Biochemist: The target is an extracellular membrane protein from Aspergillus that contains a CFEM domain.

Target sequence: MSPRHQSHLDKCPATVRIPPINIWTTTDVAAFPNDHTYLSSMSECCGETANITLYNKRCARFCNTSGNTTDVVDCLQNAGLTKATSYHNDNGGKSAASSLSKPAWGLIMMVVWSLIAGTL

Starting nanobody: QVQLVESGGGLVQAGDSLRVSCAGSGFTFSKYVLGWFRQAPGKEREFVASIYRLGITNYADSVRGRFTISRDNAESMMYLQMNSLKPEDTAVYYCAAGLFGSGGTRQPESYQYWGQGTQVTVSS

Backbone model:
Amino acid sequence: MSPRHQSHLDKCPATVRIPPINIWTTTDVAAFPNDHTYLSSMSECCGETANITLYNKRCARFCNTSGNTTDVVDCLQNAGLTKATSYHNDNGGKSAASSLSKPAWGLIMMVVWSLIAGTL
Amino acid sequence: QVQLVESGGGLVQAGDSLRVSCAGSGFTFSKYVLGWFRQAPGKEREFVASIYRLGITNYADSVRGRFTISRDNAESMMYLQMNSLKPEDTAVYYCAAGLFGSGGTRQPESYQYWGQGTQVTVSS
């Protein structure tokens, strides 16, 4: 690995921060440094077809897990990504689309809150 | 016909070493994640170790540092080197193979093919 290929990590935080929860597809993720030495190991551990998403100004990557989080993190750590960790959030994987798919919600505040205009 | 056949089990004394082997046939060995499980009488089958296609390994906490899993894809063989054996390591040892692209190697239901087992007995 060339020194320039690794230099981007020198400007990165010492810890792997939680990825933005709104882009998770499950309640659990494995997160790890964007160290290009381990790209093939990332695919092996996360799954051949898994999405491995860059975040935090290209300092880190994550993949969604589905009941196998401990195995995925162990795999990444044993491959050499010793800072690999996991995050859990009950709201992960909940698309805002299911609660925002109906346009009528935008009008409820105006109709229901006619008390601000008419009843005072 | 997919087959997995374990060998190399036996009776040893506590503190001894033993190497068990698993021979695969009837499938492309290198495409599989491989695992060792063990089952003592009256107990549930438990995870021992796994090895990914790229050679990344996982171990149960009870064997970490004592056991070493390895694979030889050219010979379609998997091995478990067991050092510093203890009486609680006494079990039937099973090899397993699974086609899966993510973790889950600790769960027996993740593996599609299983061997018949080889007995390892460790006397005190």

Structural biologist: All the structures and binding effects we discuss are computed predictions, not measurements.

Biochemist: Numbering sequentially along each chain, the binder's Asn58 in CDR2 hydrogen-bonds to target Asn78, and its Ser102 in CDR3 grazes target Cys45, Cys46, Gly47 and Asn68. N58Y/S102L: keep or toss?

Structural biologist: Toss; predicted binding is far worse than at the start. The variant has no reliable pose, so crowding by the larger side chains is only a guess.

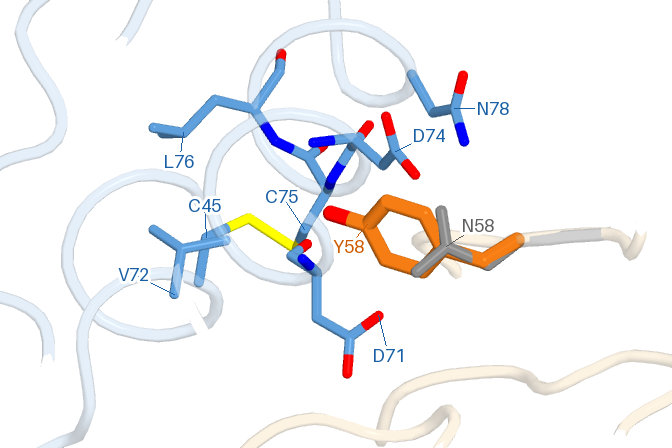
N58Y overlaid on the earlier pose, with the old side chain gray, the new one orange, and target residues including Asp74, Cys75 and Asn78 blue. Only one of the repeated predictions is pictured each time, with dashes for its possible hydrogen bonds; the discussion ignores those that don't recur across predictions.

Biochemist: Binder Tyr52 and Ile56 both rest against target Glu44 and Cys75, and Ile56 also meets Ser41, Asn78 and Ala79. Does Y52F/I56V make the binder stick better?

Structural biologist: No, modelled binding is worse, and the placement is uncertain. Removing a hydroxyl and a methylene may loosen the fit against the target's helices.

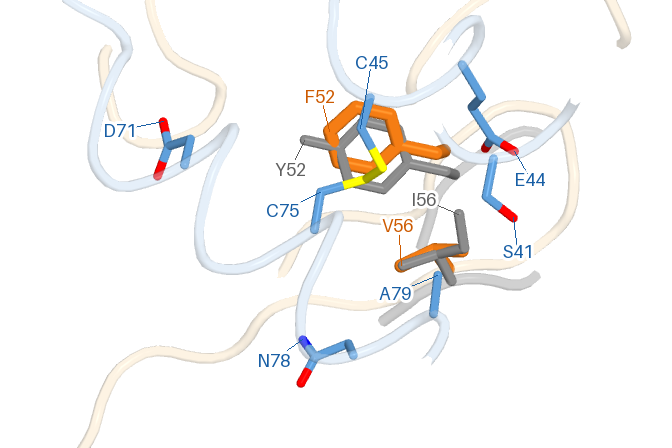
Y52F/I56V beside target Ser41, Glu44, Cys75 and Asn78.

Biochemist: Binder Arg53 lies against target Glu44 in a salt bridge, and binder Thr105 has a backbone hydrogen bond to target Asp71. Is R53T/T105G a help, a hindrance or neither?

Structural biologist: A predicted hindrance, without a dependable pose. The lost charge could matter, or glycine could make CDR3 too flexible.

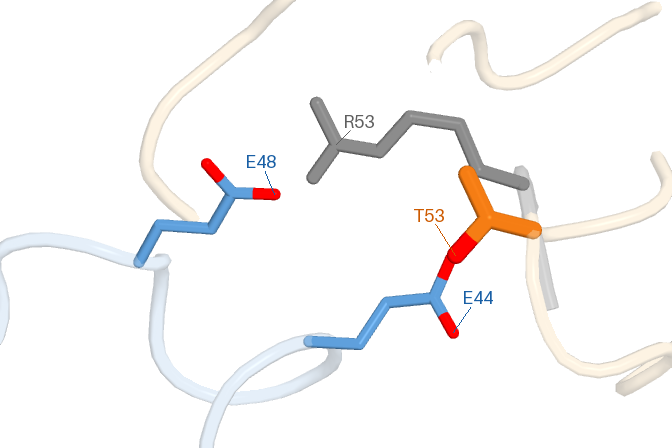
R53T with target Glu44 and Glu48.

Biochemist: What does Y52H/G101L do to binding? Binder Tyr52 sits against target Glu44 and Cys75, and binder Gly101 pairs backbones with target Glu48.

Structural biologist: It greatly weakens computed binding. No trustworthy pose emerges, but histidine offers less packing surface, and leucine may restrict a turn that glycine allows.

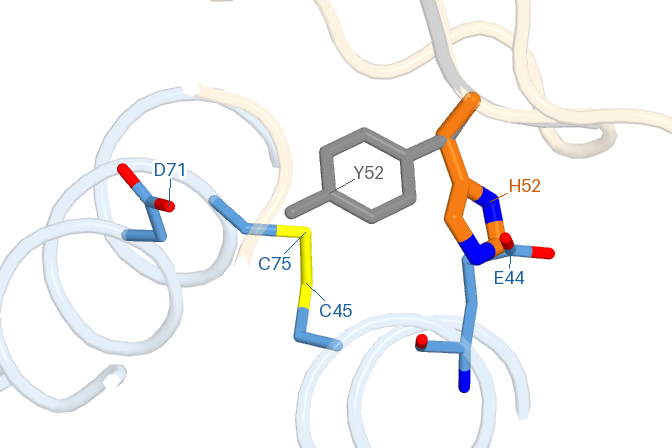
Y52H overlaid on the earlier pose, near target Glu44 and Cys75.

Biochemist: R53N/I56V alters the binder's salt bridge to target Glu44 and its isoleucine against the helices. Keep or toss?

Structural biologist: Toss; expected binding falls sharply. With no settled pose, I cannot separate lost charge from reduced packing.

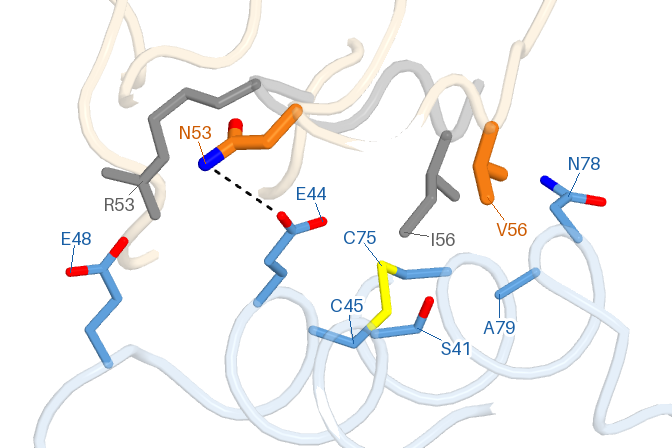
R53N/I56V with target Ser41, Glu44, Cys75 and Ala79.

Biochemist: Binder Ser102 only brushes target Cys45 to Gly47 and Asn68, while binder Thr105 has its backbone bond to target Asp71. Does S102G/T105S improve the hold?

Structural biologist: Yes, predicted binding improves, and this becomes the working design. Ser105 keeps the Asp71 bond, Gly102 skims target Glu44 to Gly47, and binder Gly103 gains a backbone-to-backbone hydrogen bond with target Cys45. Glycine may let the loop settle closer, though neither mutation is tested alone.

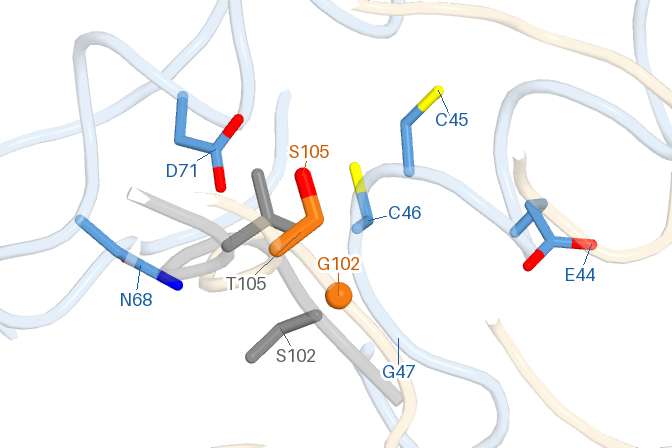
S102G/T105S with target Cys45, Gly47, Asn68 and Asp71.

Biochemist: Binder Gly103 now has backbone bonds to target Cys45 and Asn68, and Ser105 to target Asp71. What is your verdict on G103S/S105N?

Structural biologist: A hindrance, by prediction. Ser103 leans on Asn68 but loses those hydrogen bonds, and Asn105 hardly reaches Asp71. A side chain at 103 probably disturbs the close backbone approach.

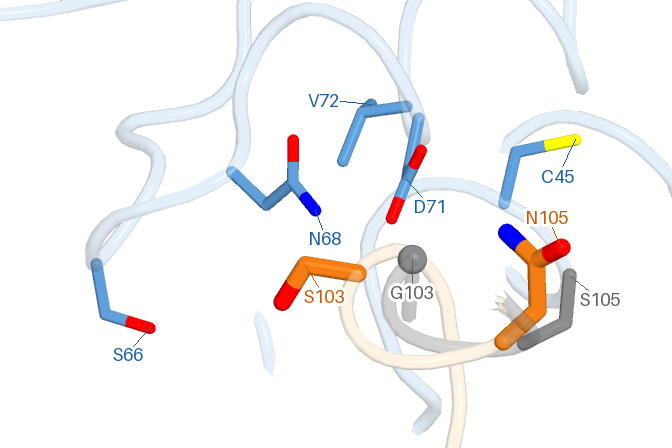
G103S/S105N with target Cys45, Asn68 and Asp71.

Biochemist: In the working design, Ile56 nestles against target Ser41, Cys75, Asn78 and Ala79, and Gly104 has a backbone bond to target Asp71. What does I56Y/G104Y do?

Structural biologist: It weakens modelled binding severely, leaving no credible pose. Tyrosine might be too large for the space at 56, but this pair cannot show which ring is responsible.

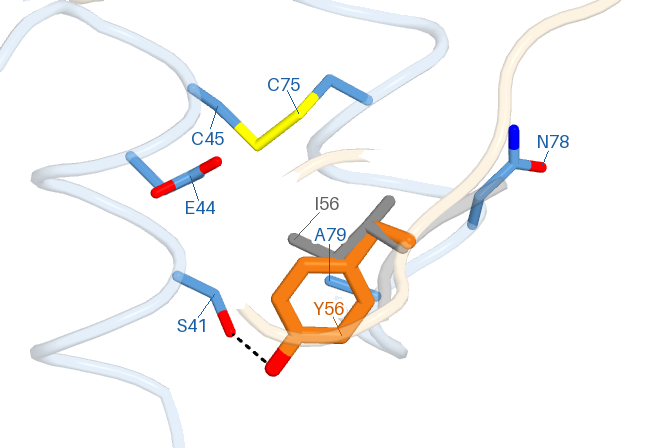
I56Y among target Ser41, Cys75, Asn78 and Ala79.

Biochemist: I56V/G102S shortens that same binder isoleucine and restores serine where Gly102 skims target Glu44 to Gly47. Keep or toss?

Structural biologist: Toss; computed binding is much worse, and the pose is unresolved. The starting design docks with Ser102, which casts suspicion on Val56, although both may contribute.

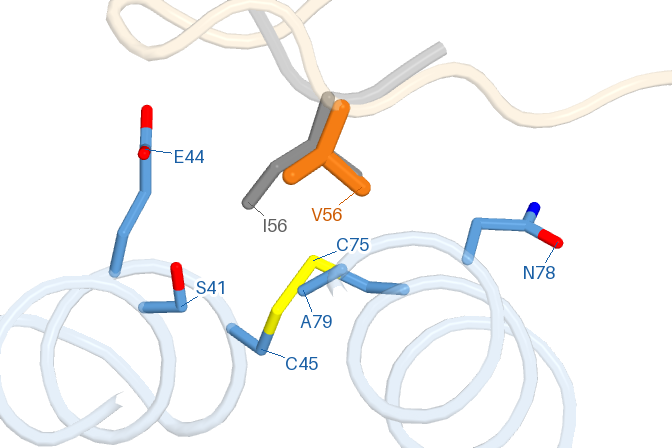
I56V with target Ser41, Cys75, Asn78 and Ala79.

Biochemist: At those same two contact points, does I56V/G102L make the binder stick better?

Structural biologist: No, it is predicted to bind far worse. I have no reliable contacts to read, but valine may underfill its site while leucine crowds the loop.

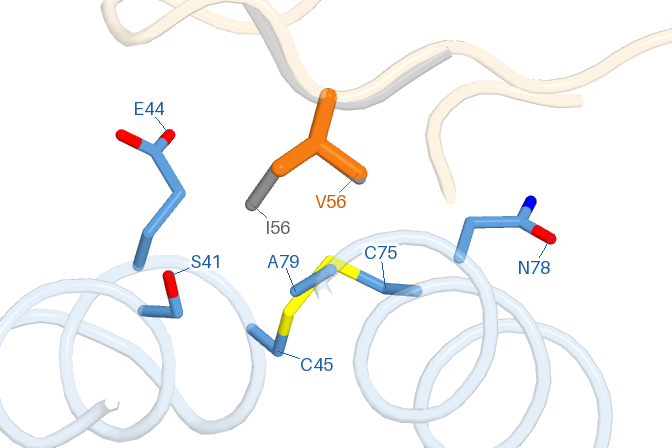
I56V overlaid on the earlier pose, near target Ser41, Cys75 and Ala79.

Biochemist: Binder Ser105 has its backbone bond to target Asp71, while binder Arg106 lies along Asp71 and forms a salt bridge with target Asp74. Does S105H/R106K help or hinder?

Structural biologist: Neither, really; expected binding is about level, so the working design stays. Both new residues press against Asp71 and make backbone bonds to it, and the salt bridge moves there too. Lysine's positive charge plausibly suits this acidic patch much as arginine's does.

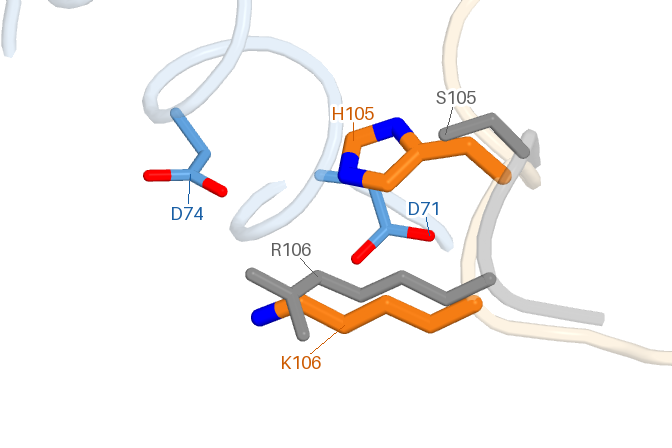
S105H/R106K with target Asp71 and Asp74.

Biochemist: What about R53S/S105G, at the binder's salt bridge to target Glu44 and its backbone bond to target Asp71?

Structural biologist: It weakens predicted binding greatly, with no clear placement. Again a small polar residue at 53 accompanies glycine at 105, so lost charge and a looser loop remain entangled.

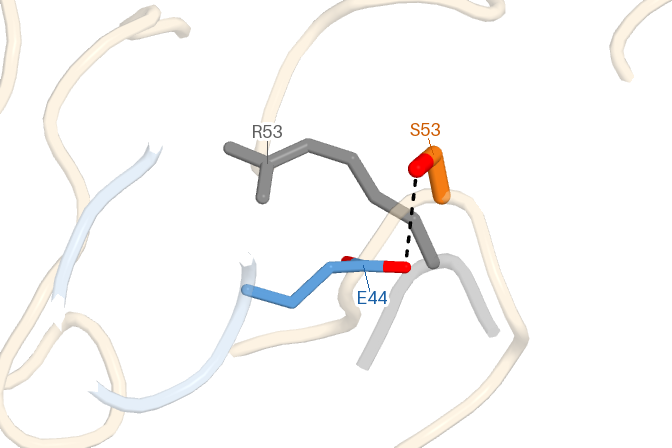
R53S beside target Glu44.

Biochemist: Binder Gly103 bonds to target Cys45 and Asn68, and binder Arg106 contacts target Asp71 and Asp74. G103I/R106K: keep or toss?

Structural biologist: Toss; modelled binding worsens. Lys106 preserves arginine's contacts, but Ile103 loses the backbone bonds and merely grazes Asn68, while binder Gly104 loses its bond to Asp71. Bulk at 103 likely pushes the loop away.

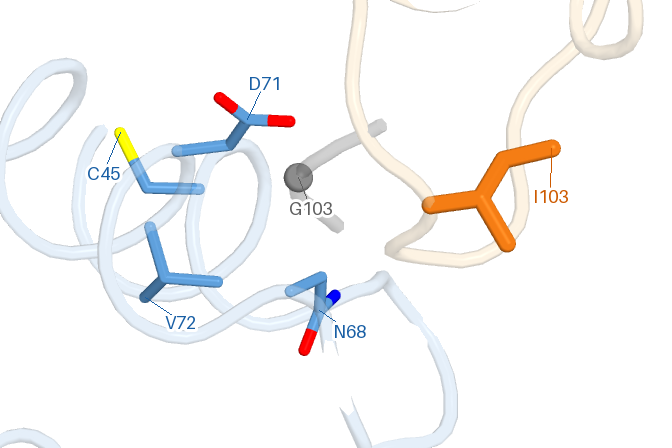
G103I with target Cys45, Asn68, Asp71 and Val72.

Biochemist: Binder Arg53 pairs with target Glu44, and binder Gly104 has its backbone bond to target Asp71. Does R53V/G104Y give a better grip?

Structural biologist: Yes, computed binding improves, and both mutations join the working design. Val53 has a backbone hydrogen bond to Glu44 in place of the salt bridge. Tyr104 trades the Asp71 bond for packing and a hydrogen bond with target Asn68, and its broad ring may supply the gain, though that is not isolated. Arg53 is dispensable here, so charge loss alone may not explain the earlier setbacks at 53. Tyr56 also becomes the likelier culprit in I56Y/G104Y.

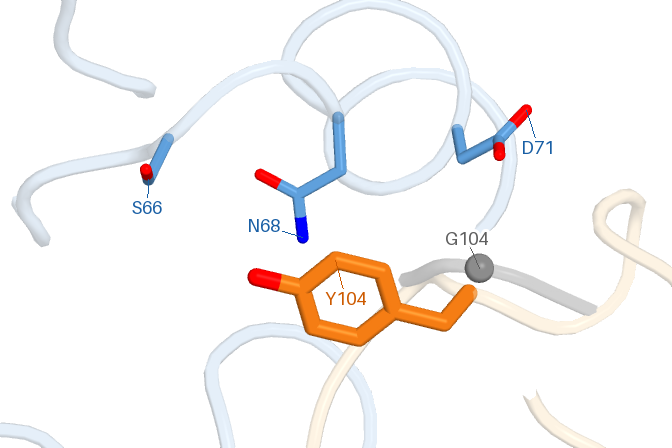
G104Y with target Ser66, Asn68 and Asp71.

Biochemist: Binder Val53 and Thr57 make backbone bonds to target Glu44 and Asn78, respectively. Is V53I/T57S a help, a hindrance or neither?

Structural biologist: Neither, in the prediction, so it is not carried forward. Both bonds persist, presumably because backbone contacts tolerate such modest side-chain changes.

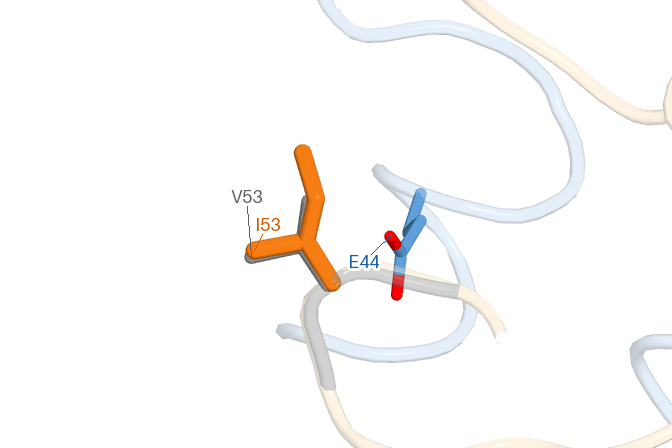
V53I beside target Glu44.

Biochemist: Binder Leu54 rests on target Ser40 and Glu44, with a backbone bond to the latter, and binder Gly103 still bonds to target Cys45 and Asn68. What does L54H/G103Y do?

Structural biologist: It sharply weakens expected binding, and no convincing pose remains. That fits the other replacements of Gly103, though polar histidine may also spoil leucine's packing.

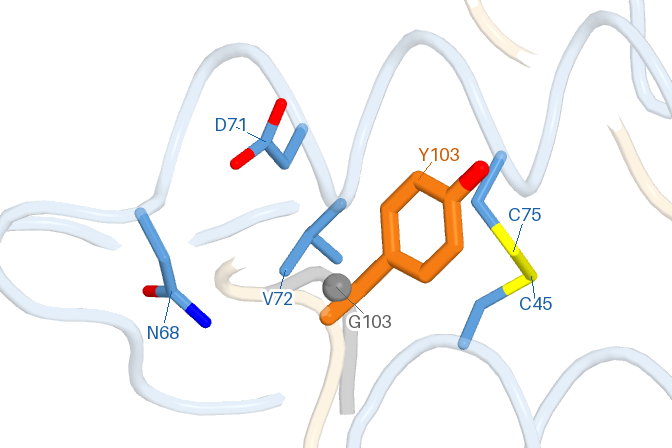
G103Y with target Cys45, Asn68, Asp71 and Val72.

Biochemist: Binder Asn58 hydrogen-bonds to target Asn78, and binder Arg106 now forms salt bridges with target Asp71 and Asp74. N58G/R106K: keep or toss?

Structural biologist: Keep; predicted binding improves, making this the working design. Gly58 scarcely meets Asn78, while Lys106 lies against Asp71 and bridges only to Asp74. These contacts do not explain the gain.

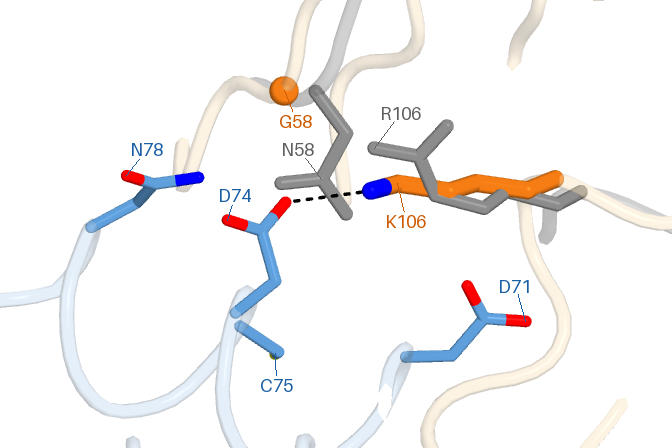
N58G/R106K with target Asp71, Asp74 and Asn78.

Biochemist: Binder Ile56 still sits against target Ser41, Cys75, Asn78 and Ala79, and binder Tyr104 packs and hydrogen-bonds with target Asn68. Does I56M/Y104E make it stick better?

Structural biologist: No, modelled binding is far worse, with no dependable pose. Flexible methionine may fit less snugly than isoleucine, and glutamate replaces the ring with a negative charge near target Asp71.

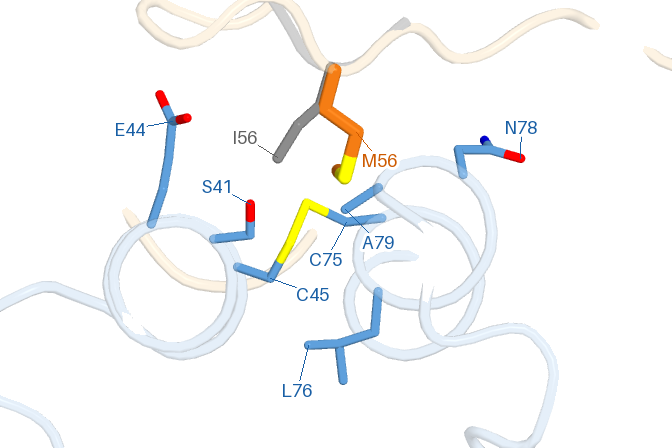
I56M overlaid on the earlier pose, near target Ser41, Cys75, Asn78 and Ala79.

Biochemist: Which design comes out best overall?

Structural biologist: The one carrying R53V/N58G/S102G/G104Y/T105S/R106K. It is predicted to bind far better than the start, with a confidently modelled interface.

Final sequence: QVQLVESGGGLVQAGDSLRVSCAGSGFTFSKYVLGWFRQAPGKEREFVASIYVLGITGYADSVRGRFTISRDNAESMMYLQMNSLKPEDTAVYYCAAGLFGGGYSKQPESYQYWGQGTQVTVSS

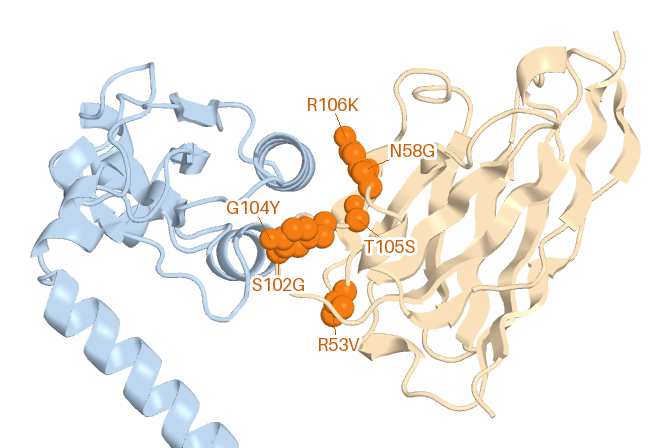
The final complex, with the target pale blue, the binder pale orange, and side chains that differ from the start as orange spheres.

Biochemist: So what does this target want from a binder?

Structural biologist: The predictions favor aromatic and aliphatic packing from CDR2 against the target's helices: Tyr52 on target Glu44 and Cys75, Leu54 on target Ser40 and Glu44, and Ile56 among target Ser41, Cys75, Asn78 and Ala79. Binder positions 53 and 57 contribute backbone bonds, accepting valine or isoleucine at 53 and threonine or serine at 57.

In CDR3, they favor glycines at 102 and 103, which in the final design pair backbones with target Glu44 and Cys45. Beside these, tyrosine at 104 suits target Asn68, and a positive side chain at 106 suits target Asp71 and Asp74.

They argue against any side chain at binder position 103, leucine at 101 or 102, glutamate at 104, glycine at 105, and replacing Tyr52, Leu54 or Ile56. Every variant pairs two mutations, so these warnings are inferences, best supported for Ile56 and Gly103, where several different replacements all accompany weaker predicted binding.